# Mutating a minibinder against a MerR family regulator

The target was a MerR family transcriptional regulator from Alteromonadaceae, possibly a single domain of it.

Target sequence: MANTKTPFTISDLAKEFSISTRSIRFYEDQGLIQPLRVGTKRLYSKHDKLRLKLTLRGKRLGFSLTEIKELFDLYDAKLTNTDEVFDLIDNIKLKKQSLLQQLEDIQVVLMELKSAERRCNDALNDLSNKH

Starting binder sequence: ESLIDEVEELLKKAKSLRQAAFVIFLLAMAMPDMDEEQYKEVISIIKSLPLDEDEKEQLIELVKDFLEDD

Co-folded model of the target and the binder:
């Protein structure tokens, strides 16, 4: 009901938070806010304004936009079970650490393959030099 | 209402600045018009957390920021 009626324009929010209208459109594209479109205008609700504020504050505290989006999705789904929330928070960190370890492991394998390639090339050169 | 109670119980279980900040964001969405009694309860919970005093101050400032009009 109230979420279909918005008191704020994009200019209102840009002025209040001292950010560009391009930034606000970017946050919309990322799914962090969802204004009502009326003709050529975007109208932002109090809910949209709160989420924009949370997005800016979360970024200042070092949260990624992905993490902030997942928080909003958790709230929208009413998933407030302690284990699910803290698992989400911890899984993001653990997933990042796991991906960084995988990248390091891949780099080690690439070095081993380069070494094997050099040995093969040296052997071929030795065979070539015998004739 | 019951969501607010769940979020406050979740805050009590936070063990890091990051977990507590995340829950405070949930609380801000659930209770954007926090009254003085609710504010005092949230602050009391933050003060009881196993966090450094600097971390507790950051969380208290975060809660105050969400209490401001608009």

All structures and binding outcomes described here were computed predictions, not measurements.

## 1. F66Q

In helix 4 of the starting binder, F66 rested against target K53 and L54. Replacing it with glutamine was predicted to be very harmful. No reliable binding pose emerged, possibly because a polar amide was a poor partner for leucine and the hydrocarbon stem of lysine. The starting sequence remained the working design.

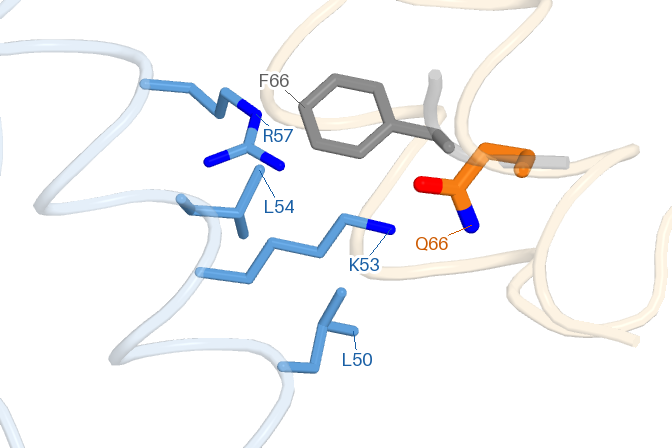
F66Q is overlaid on the earlier pose near target K53 and L54, with the old side chain gray, the new one orange and target residues blue. Dashes in these pictures mark polar contacts in a single prediction; only those that persist from model to model count as bonds in the text.

## 2. F25W

The binder's F25, in helix 2, lay among target L54, G58, L61, F63 and L71. With tryptophan there, predicted binding was much weaker. The binder could not be placed with confidence, which suggested that this largely nonpolar pocket had no room for a double ring.

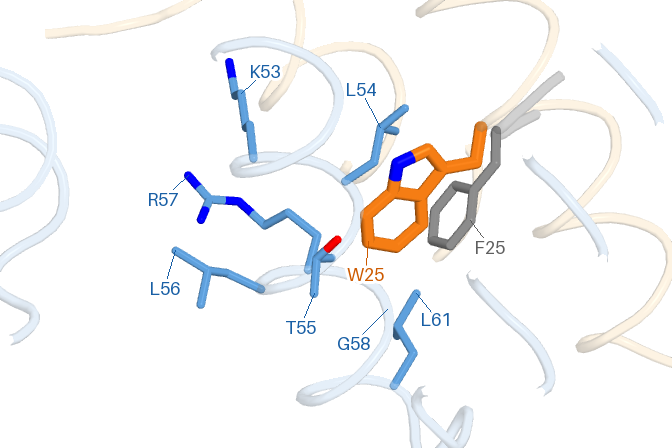
F25W is superimposed on the earlier pose beside target L54, G58 and L61.

## 3. F22H

Histidine replaced the binder's F22, a helix 2 residue that contacted target F63, L71 and I89. Predicted affinity decreased sharply. The new contacts were uncertain, but a smaller, more polar ring probably matched these three hydrophobic side chains poorly.

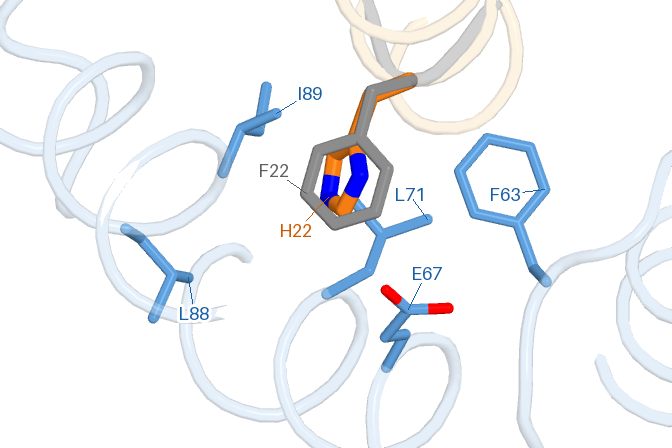
F22H is laid onto the earlier pose among target F63, L71 and I89.

## 4. E6G and K13L

Two mutations came together in binder helix 1, where E6 had grazed target T80 and K13 had brushed target T82 and F86. The pair was expected to reduce affinity greatly, and it gave no dependable pose. Glycine may have loosened the helix, or the lysine's charge may have mattered, but the two effects could not be separated.

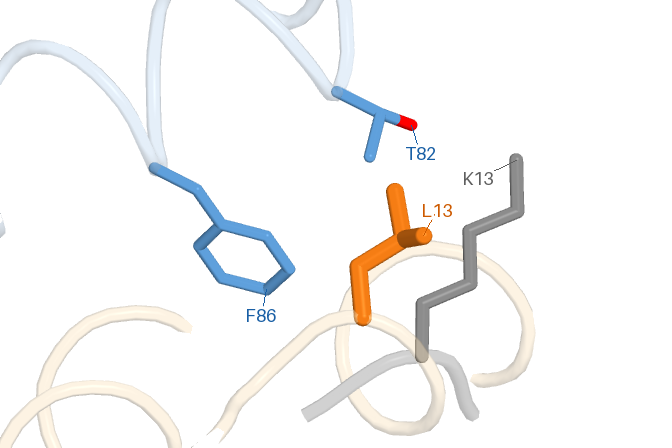
K13L is overlaid on the earlier pose next to target T82 and F86.

## 5. A28P

In binder helix 2, A28 made only light contact with target L50 and L54. Proline in its place made predicted binding far weaker and left the pose unresolved. Proline lacks the backbone NH used in helical hydrogen bonds, so it may have distorted the helix next to the binder's contact residues F25 and M29.

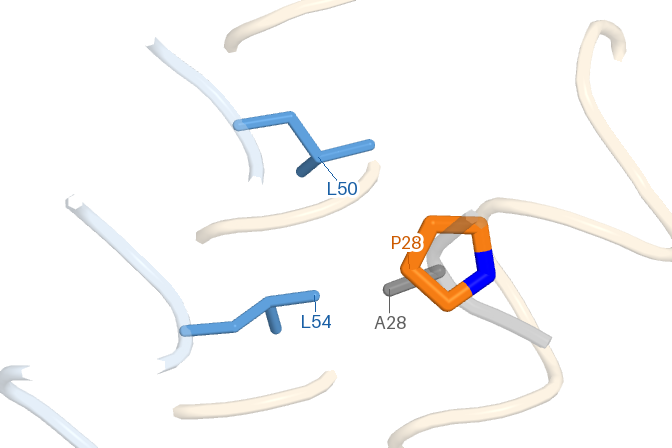
A28P is shown beside target L50 and L54.

## 6. F22L

This design put leucine in place of binder F22, whose ring lay against target F63, L71 and I89. The mutation was predicted to be harmful, and no trustworthy pose was found. Hydrophobicity alone seemed insufficient: the site probably favored the reach and flat face of phenylalanine. The working design was still the starting sequence.

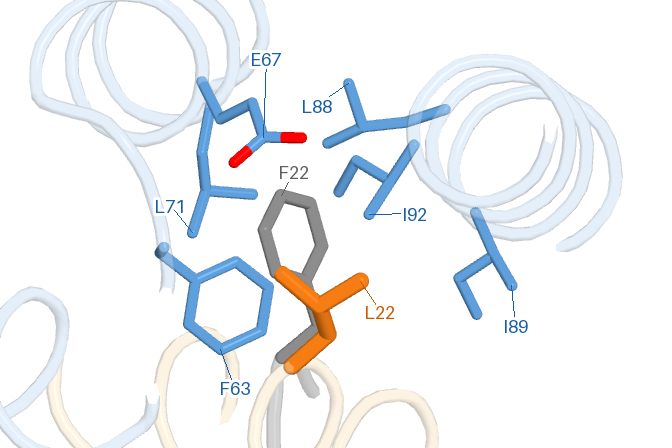
F22L appears among target F63, L71, L88 and I89.

## 7. E6K

The binder's E6, which only skimmed target T80 from helix 1, became lysine. Predicted affinity increased, and E6K was carried into the working design.

K6 settled against target T80, although binder L62 lost its contact with target L61. Lysine's longer stem may have packed better, and its positive charge may have suited a stretch of the target that included the acidic D83.

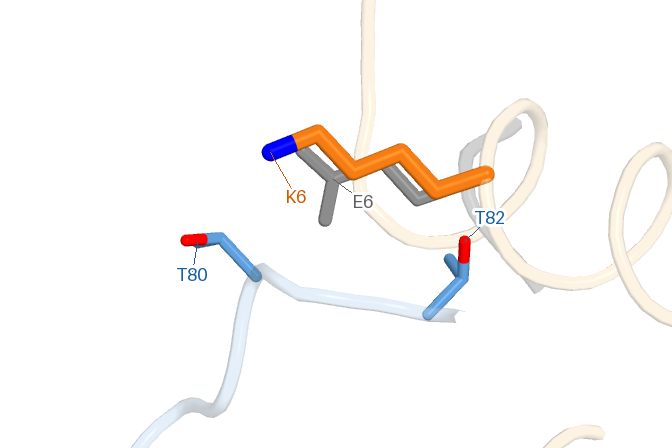
E6K is shown with target T80 and T82.

## 8. F22K

Lysine was next tried at binder F22, which in the working design touched target F63, E67, L71 and I89. Predicted binding was weaker, so phenylalanine stayed.

K22 still reached target F63, L71 and I89, and binder D65 gained a salt bridge to target R60. However, binder L3 lost target Y75, and binder L26 lost both L71 and Y75. Placing a charge in a nonpolar patch was probably costly and appeared to disturb nearby packing.

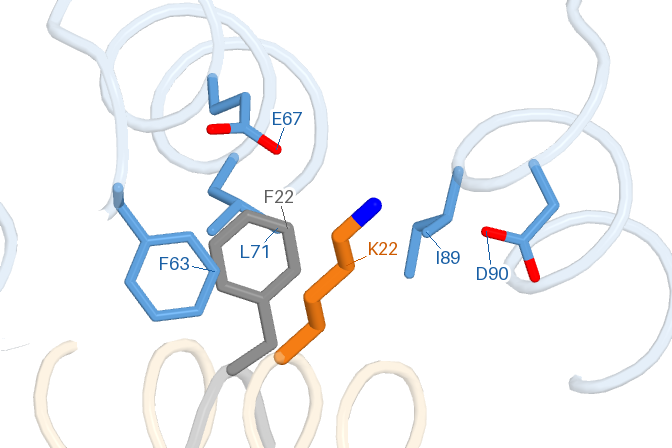
F22K is shown among target F63, E67, L71 and I89.

## 9. F22Q and D33Y

Glutamine replaced binder F22, the partner of target F63, E67, L71 and I89, while tyrosine replaced D33, a binder loop residue with no lasting target contact. Together they were expected to reduce affinity, and neither was kept.

Q22 held only target F63 and L71, and Y33 just brushed target K46. Binder L26 picked up target L74 but lost L71 and Y75, and binder L3 also lost Y75. The resemblance to F22K pointed to the missing ring, although D33Y was never tested alone.

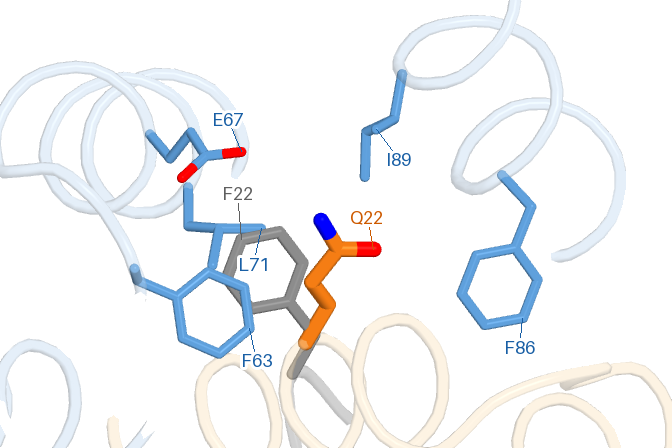
F22Q is drawn with target F63, E67, L71 and I89.

## 10. L10R

From binder helix 1, L10 nestled against target T82, V85 and F86. With arginine there, predicted affinity decreased, and the mutation was dropped.

R10 kept target F86 and formed a salt bridge with target D90 as the binder shifted. Other contacts appeared, including a salt bridge from binder K6 to target D83, but binder L3 and L26 left target Y75, and binder Q19 left target F86. The new charge pairs apparently did not repay the disrupted packing.

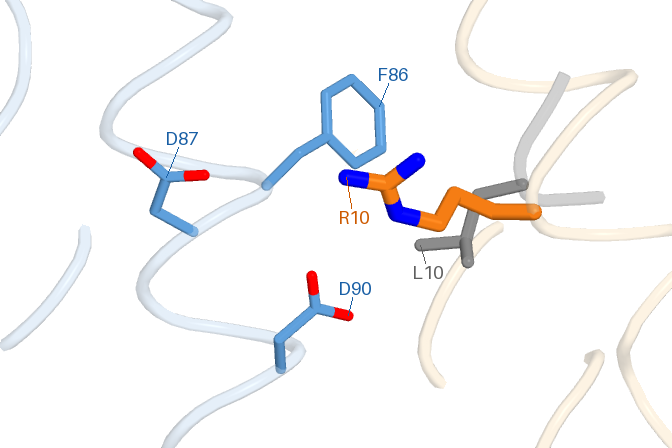
L10R is shown near target F86, D87 and D90, with the old binder laid onto the new pose.

## 11. L26K

The binder's L26, in helix 2, sat against target L71, Y75 and V85. Changing it to lysine was predicted to be severely harmful. No convincing pose remained, plausibly because a charged amine would have had to shed water among uncharged, mostly hydrophobic neighbors.

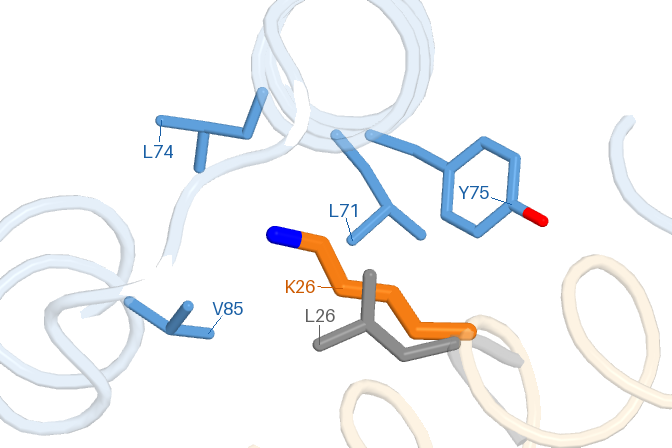
L26K is superimposed on the earlier pose among target L71, L74, Y75 and V85.

## 12. A28L

Leucine replaced binder A28, which in the working design lightly touched target L50. Predicted affinity decreased steeply, and the binder's placement became uncertain. Leucine is comfortable in helices, so crowding was a likelier cause than a broken backbone. Taken with A28P, this suggested a need for a residue both small and helix-friendly.

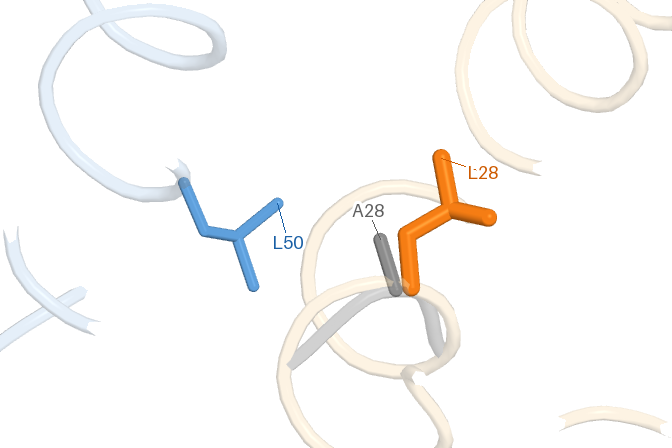
A28L is overlaid on the earlier pose beside target L50.

## 13. F66V

Valine took the place of binder F66, the helix 4 residue lying against target K53 and L54. The mutation was expected to enhance affinity, and it joined E6K in the working design.

V66 touched only target L54, and binder F25 lost its contact with target F63, so the contacts did not explain the gain. Comparison with F66Q suggested that this position needed a nonpolar side chain but not an aromatic ring.

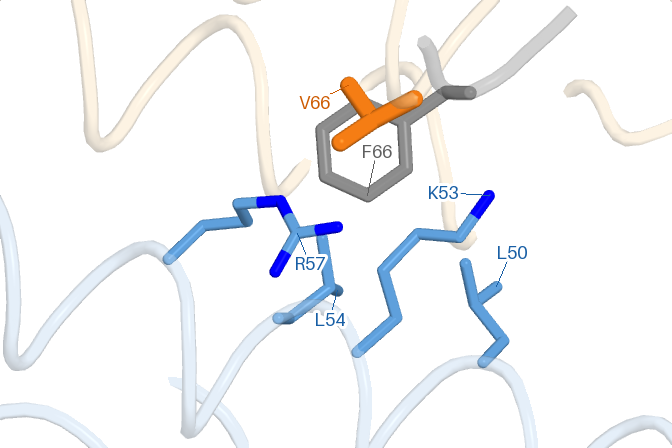
F66V appears with target L50, K53, L54 and R57.

## 14. R18L and Q58F

This design mutated both R18 in binder helix 2 and Q58 in binder helix 4. R18 had leaned on target F63 and formed a salt bridge with target E67, whereas Q58 had scarcely reached target L61. Predicted binding was much weaker, with no reliable pose. Losing the salt bridge was a plausible cause, but the added bulk at position 58 could also have contributed.

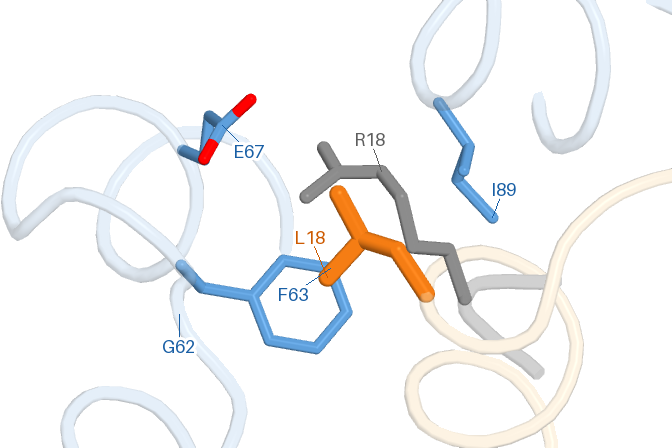
R18L is laid onto the earlier pose near target F63, E67 and I89.

## 15. V7L and L17F

Larger hydrophobic residues replaced the binder's V7 in helix 1 and L17 in helix 2, neither of which had touched the target consistently. The pair was predicted to be helpful, and both entered the working design alongside E6K and F66V.

F17 lay against target L61, L7 grazed target L79 and T82, and binder K6 gained contact with T82. Extending the nonpolar contact at the edges of the interface probably helped, though neither mutation could be credited alone.

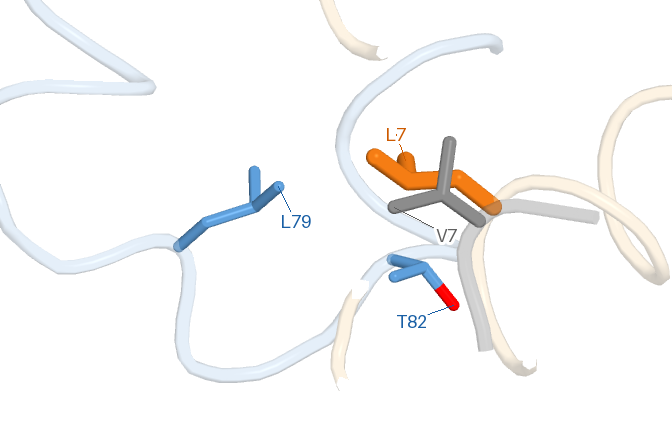
V7L is shown next to target L79 and T82.

## 16. M29L

In binder helix 2, M29 contacted target L54, F72 and Y75, and its backbone hydrogen-bonded to Y75. Leucine was predicted to be harmless but offered no clear gain, so methionine stayed.

L29 preserved those interactions and added target L50, while binder K6 lost target T82. Either aliphatic side chain seemed able to fill the site, and the backbone hydrogen bond did not require methionine.

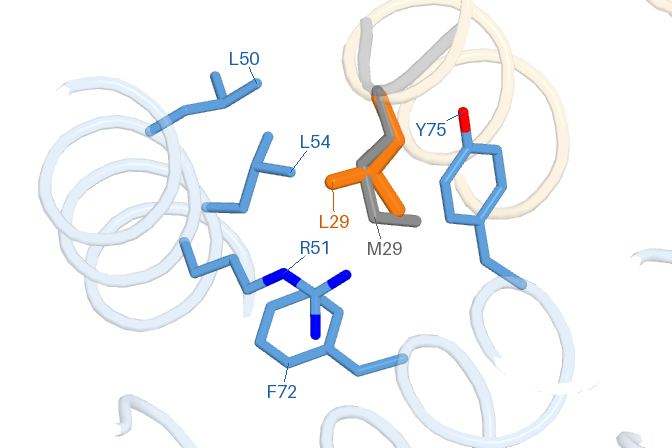
M29L is drawn among target L50, L54, F72 and Y75.

## 17. K15T

Threonine replaced K15, a binder loop residue with no persistent target contact. Predicted affinity was essentially unchanged, and the working design kept its lysine. T15 made no stable contact either, which probably explained why losing the charge mattered little.

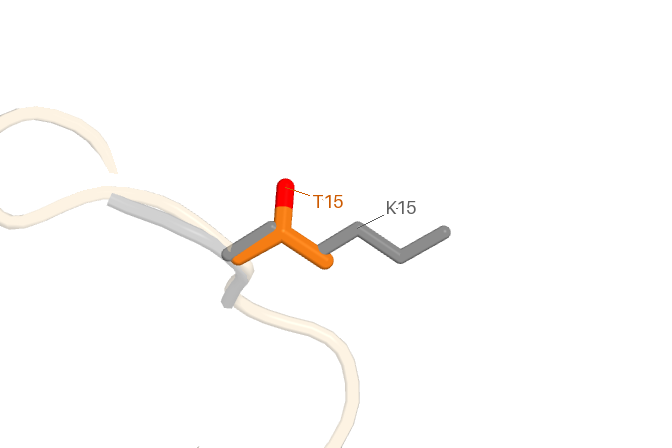
K15T is shown with no target residue near enough to draw.

## 18. L3F and F25Y

Phenylalanine replaced binder L3, which touched target L79 from helix 1, and tyrosine replaced binder F25, which fitted against target L54, R57, G58 and L71. The combination was expected to reduce affinity substantially and was discarded.

F3 reached target Y75 as well as L79. Y25 hydrogen-bonded to the backbone of target L54 and G58 but packed against only L54 and L71. Binder K6 lost target T82, and binder A30 lost target Y75. Like F25W, this hinted at a pocket closely sized to phenylalanine, where burying a hydroxyl could cost more than its hydrogen bonds returned. A contribution from L3F could not be excluded.

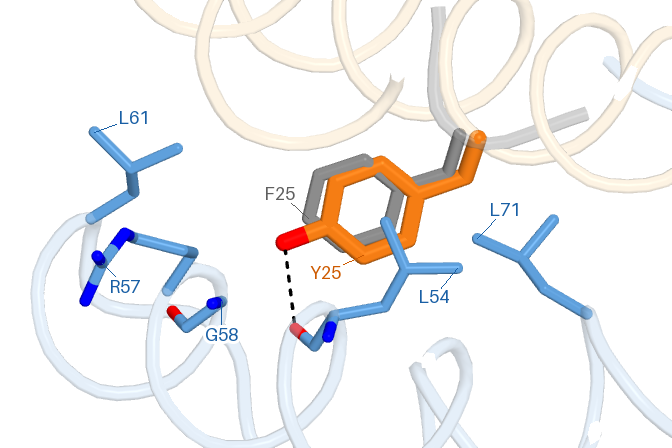
F25Y appears among target L54, R57, G58, L61 and L71.

## 19. L26W

Tryptophan replaced binder L26, which by then contacted target L71, Y75, L79 and V85. Predicted binding was about as strong as before, so leucine was retained.

W26 hydrogen-bonded to the backbone of target L71 and spread over L71, L74, Y75, T80, V85 and I89. Binder L3 and A14 gained target Y75 and F86, respectively, and binder R18 hydrogen-bonded to the backbone of target I89, while binder K6 lost target T82. The site appeared to accept bulk far more readily than lysine's charge, but the contacts did not explain why the broader packing brought no benefit.

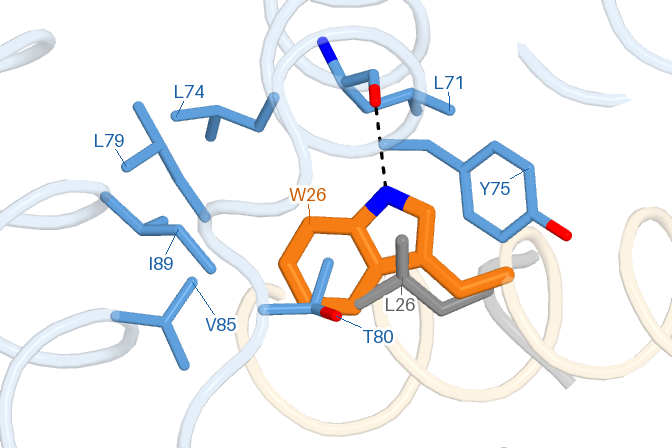
L26W is shown with target L71, L74, Y75, V85 and I89.

## The final design and what the target favored

The best design overall was design 15, carrying E6K, V7L, L17F and F66V. Its predicted binding was much stronger than that of the starting binder, and its interface was modelled with confidence.

Final binder sequence: ESLIDKLEELLKKAKSFRQAAFVIFLLAMAMPDMDEEQYKEVISIIKSLPLDEDEKEQLIELVKDVLEDD

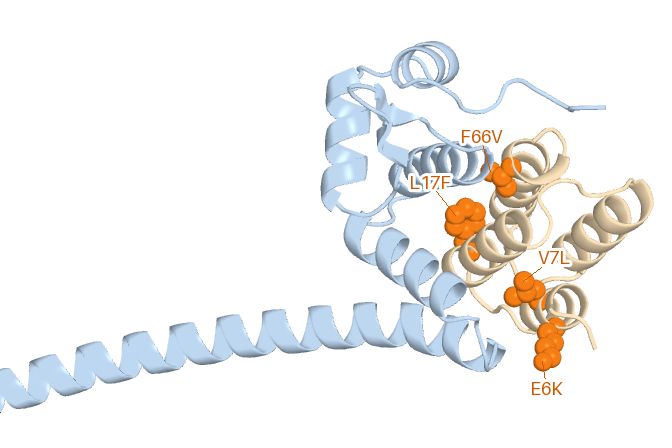
The whole final complex is shown with the target pale blue, the binder pale orange and the side chains that differ from the start as orange spheres.

The predictions favored a hydrophobic face on binder helix 2 as the center of the interface. Phenylalanine was the best residue tried at position 22, against target F63, L71 and I89, and at position 25, against target L54, G58 and L71. Near target Y75 there was more freedom: binder position 26 accepted leucine or tryptophan, and position 29 methionine or leucine. Position 28 did best as alanine.

Around this center, they favored binder L10 against target V85 and F86, a compact nonpolar residue at binder position 66 against target L54, lysine over glutamate at binder position 6, and the binder's L7 and F17 as a pair. Salt bridges flanked the final interface, from binder R18 to target E67 and from binder D65 to target K53 and R57, although no design isolated their value.

The predictions argued against charged or polar replacements at binder positions 10, 22, 26 and 66, larger rings at 25, and proline or added bulk at 28. On this target, extra contacts alone did not ensure higher predicted affinity, and every gain left the central hydrophobic residues in place.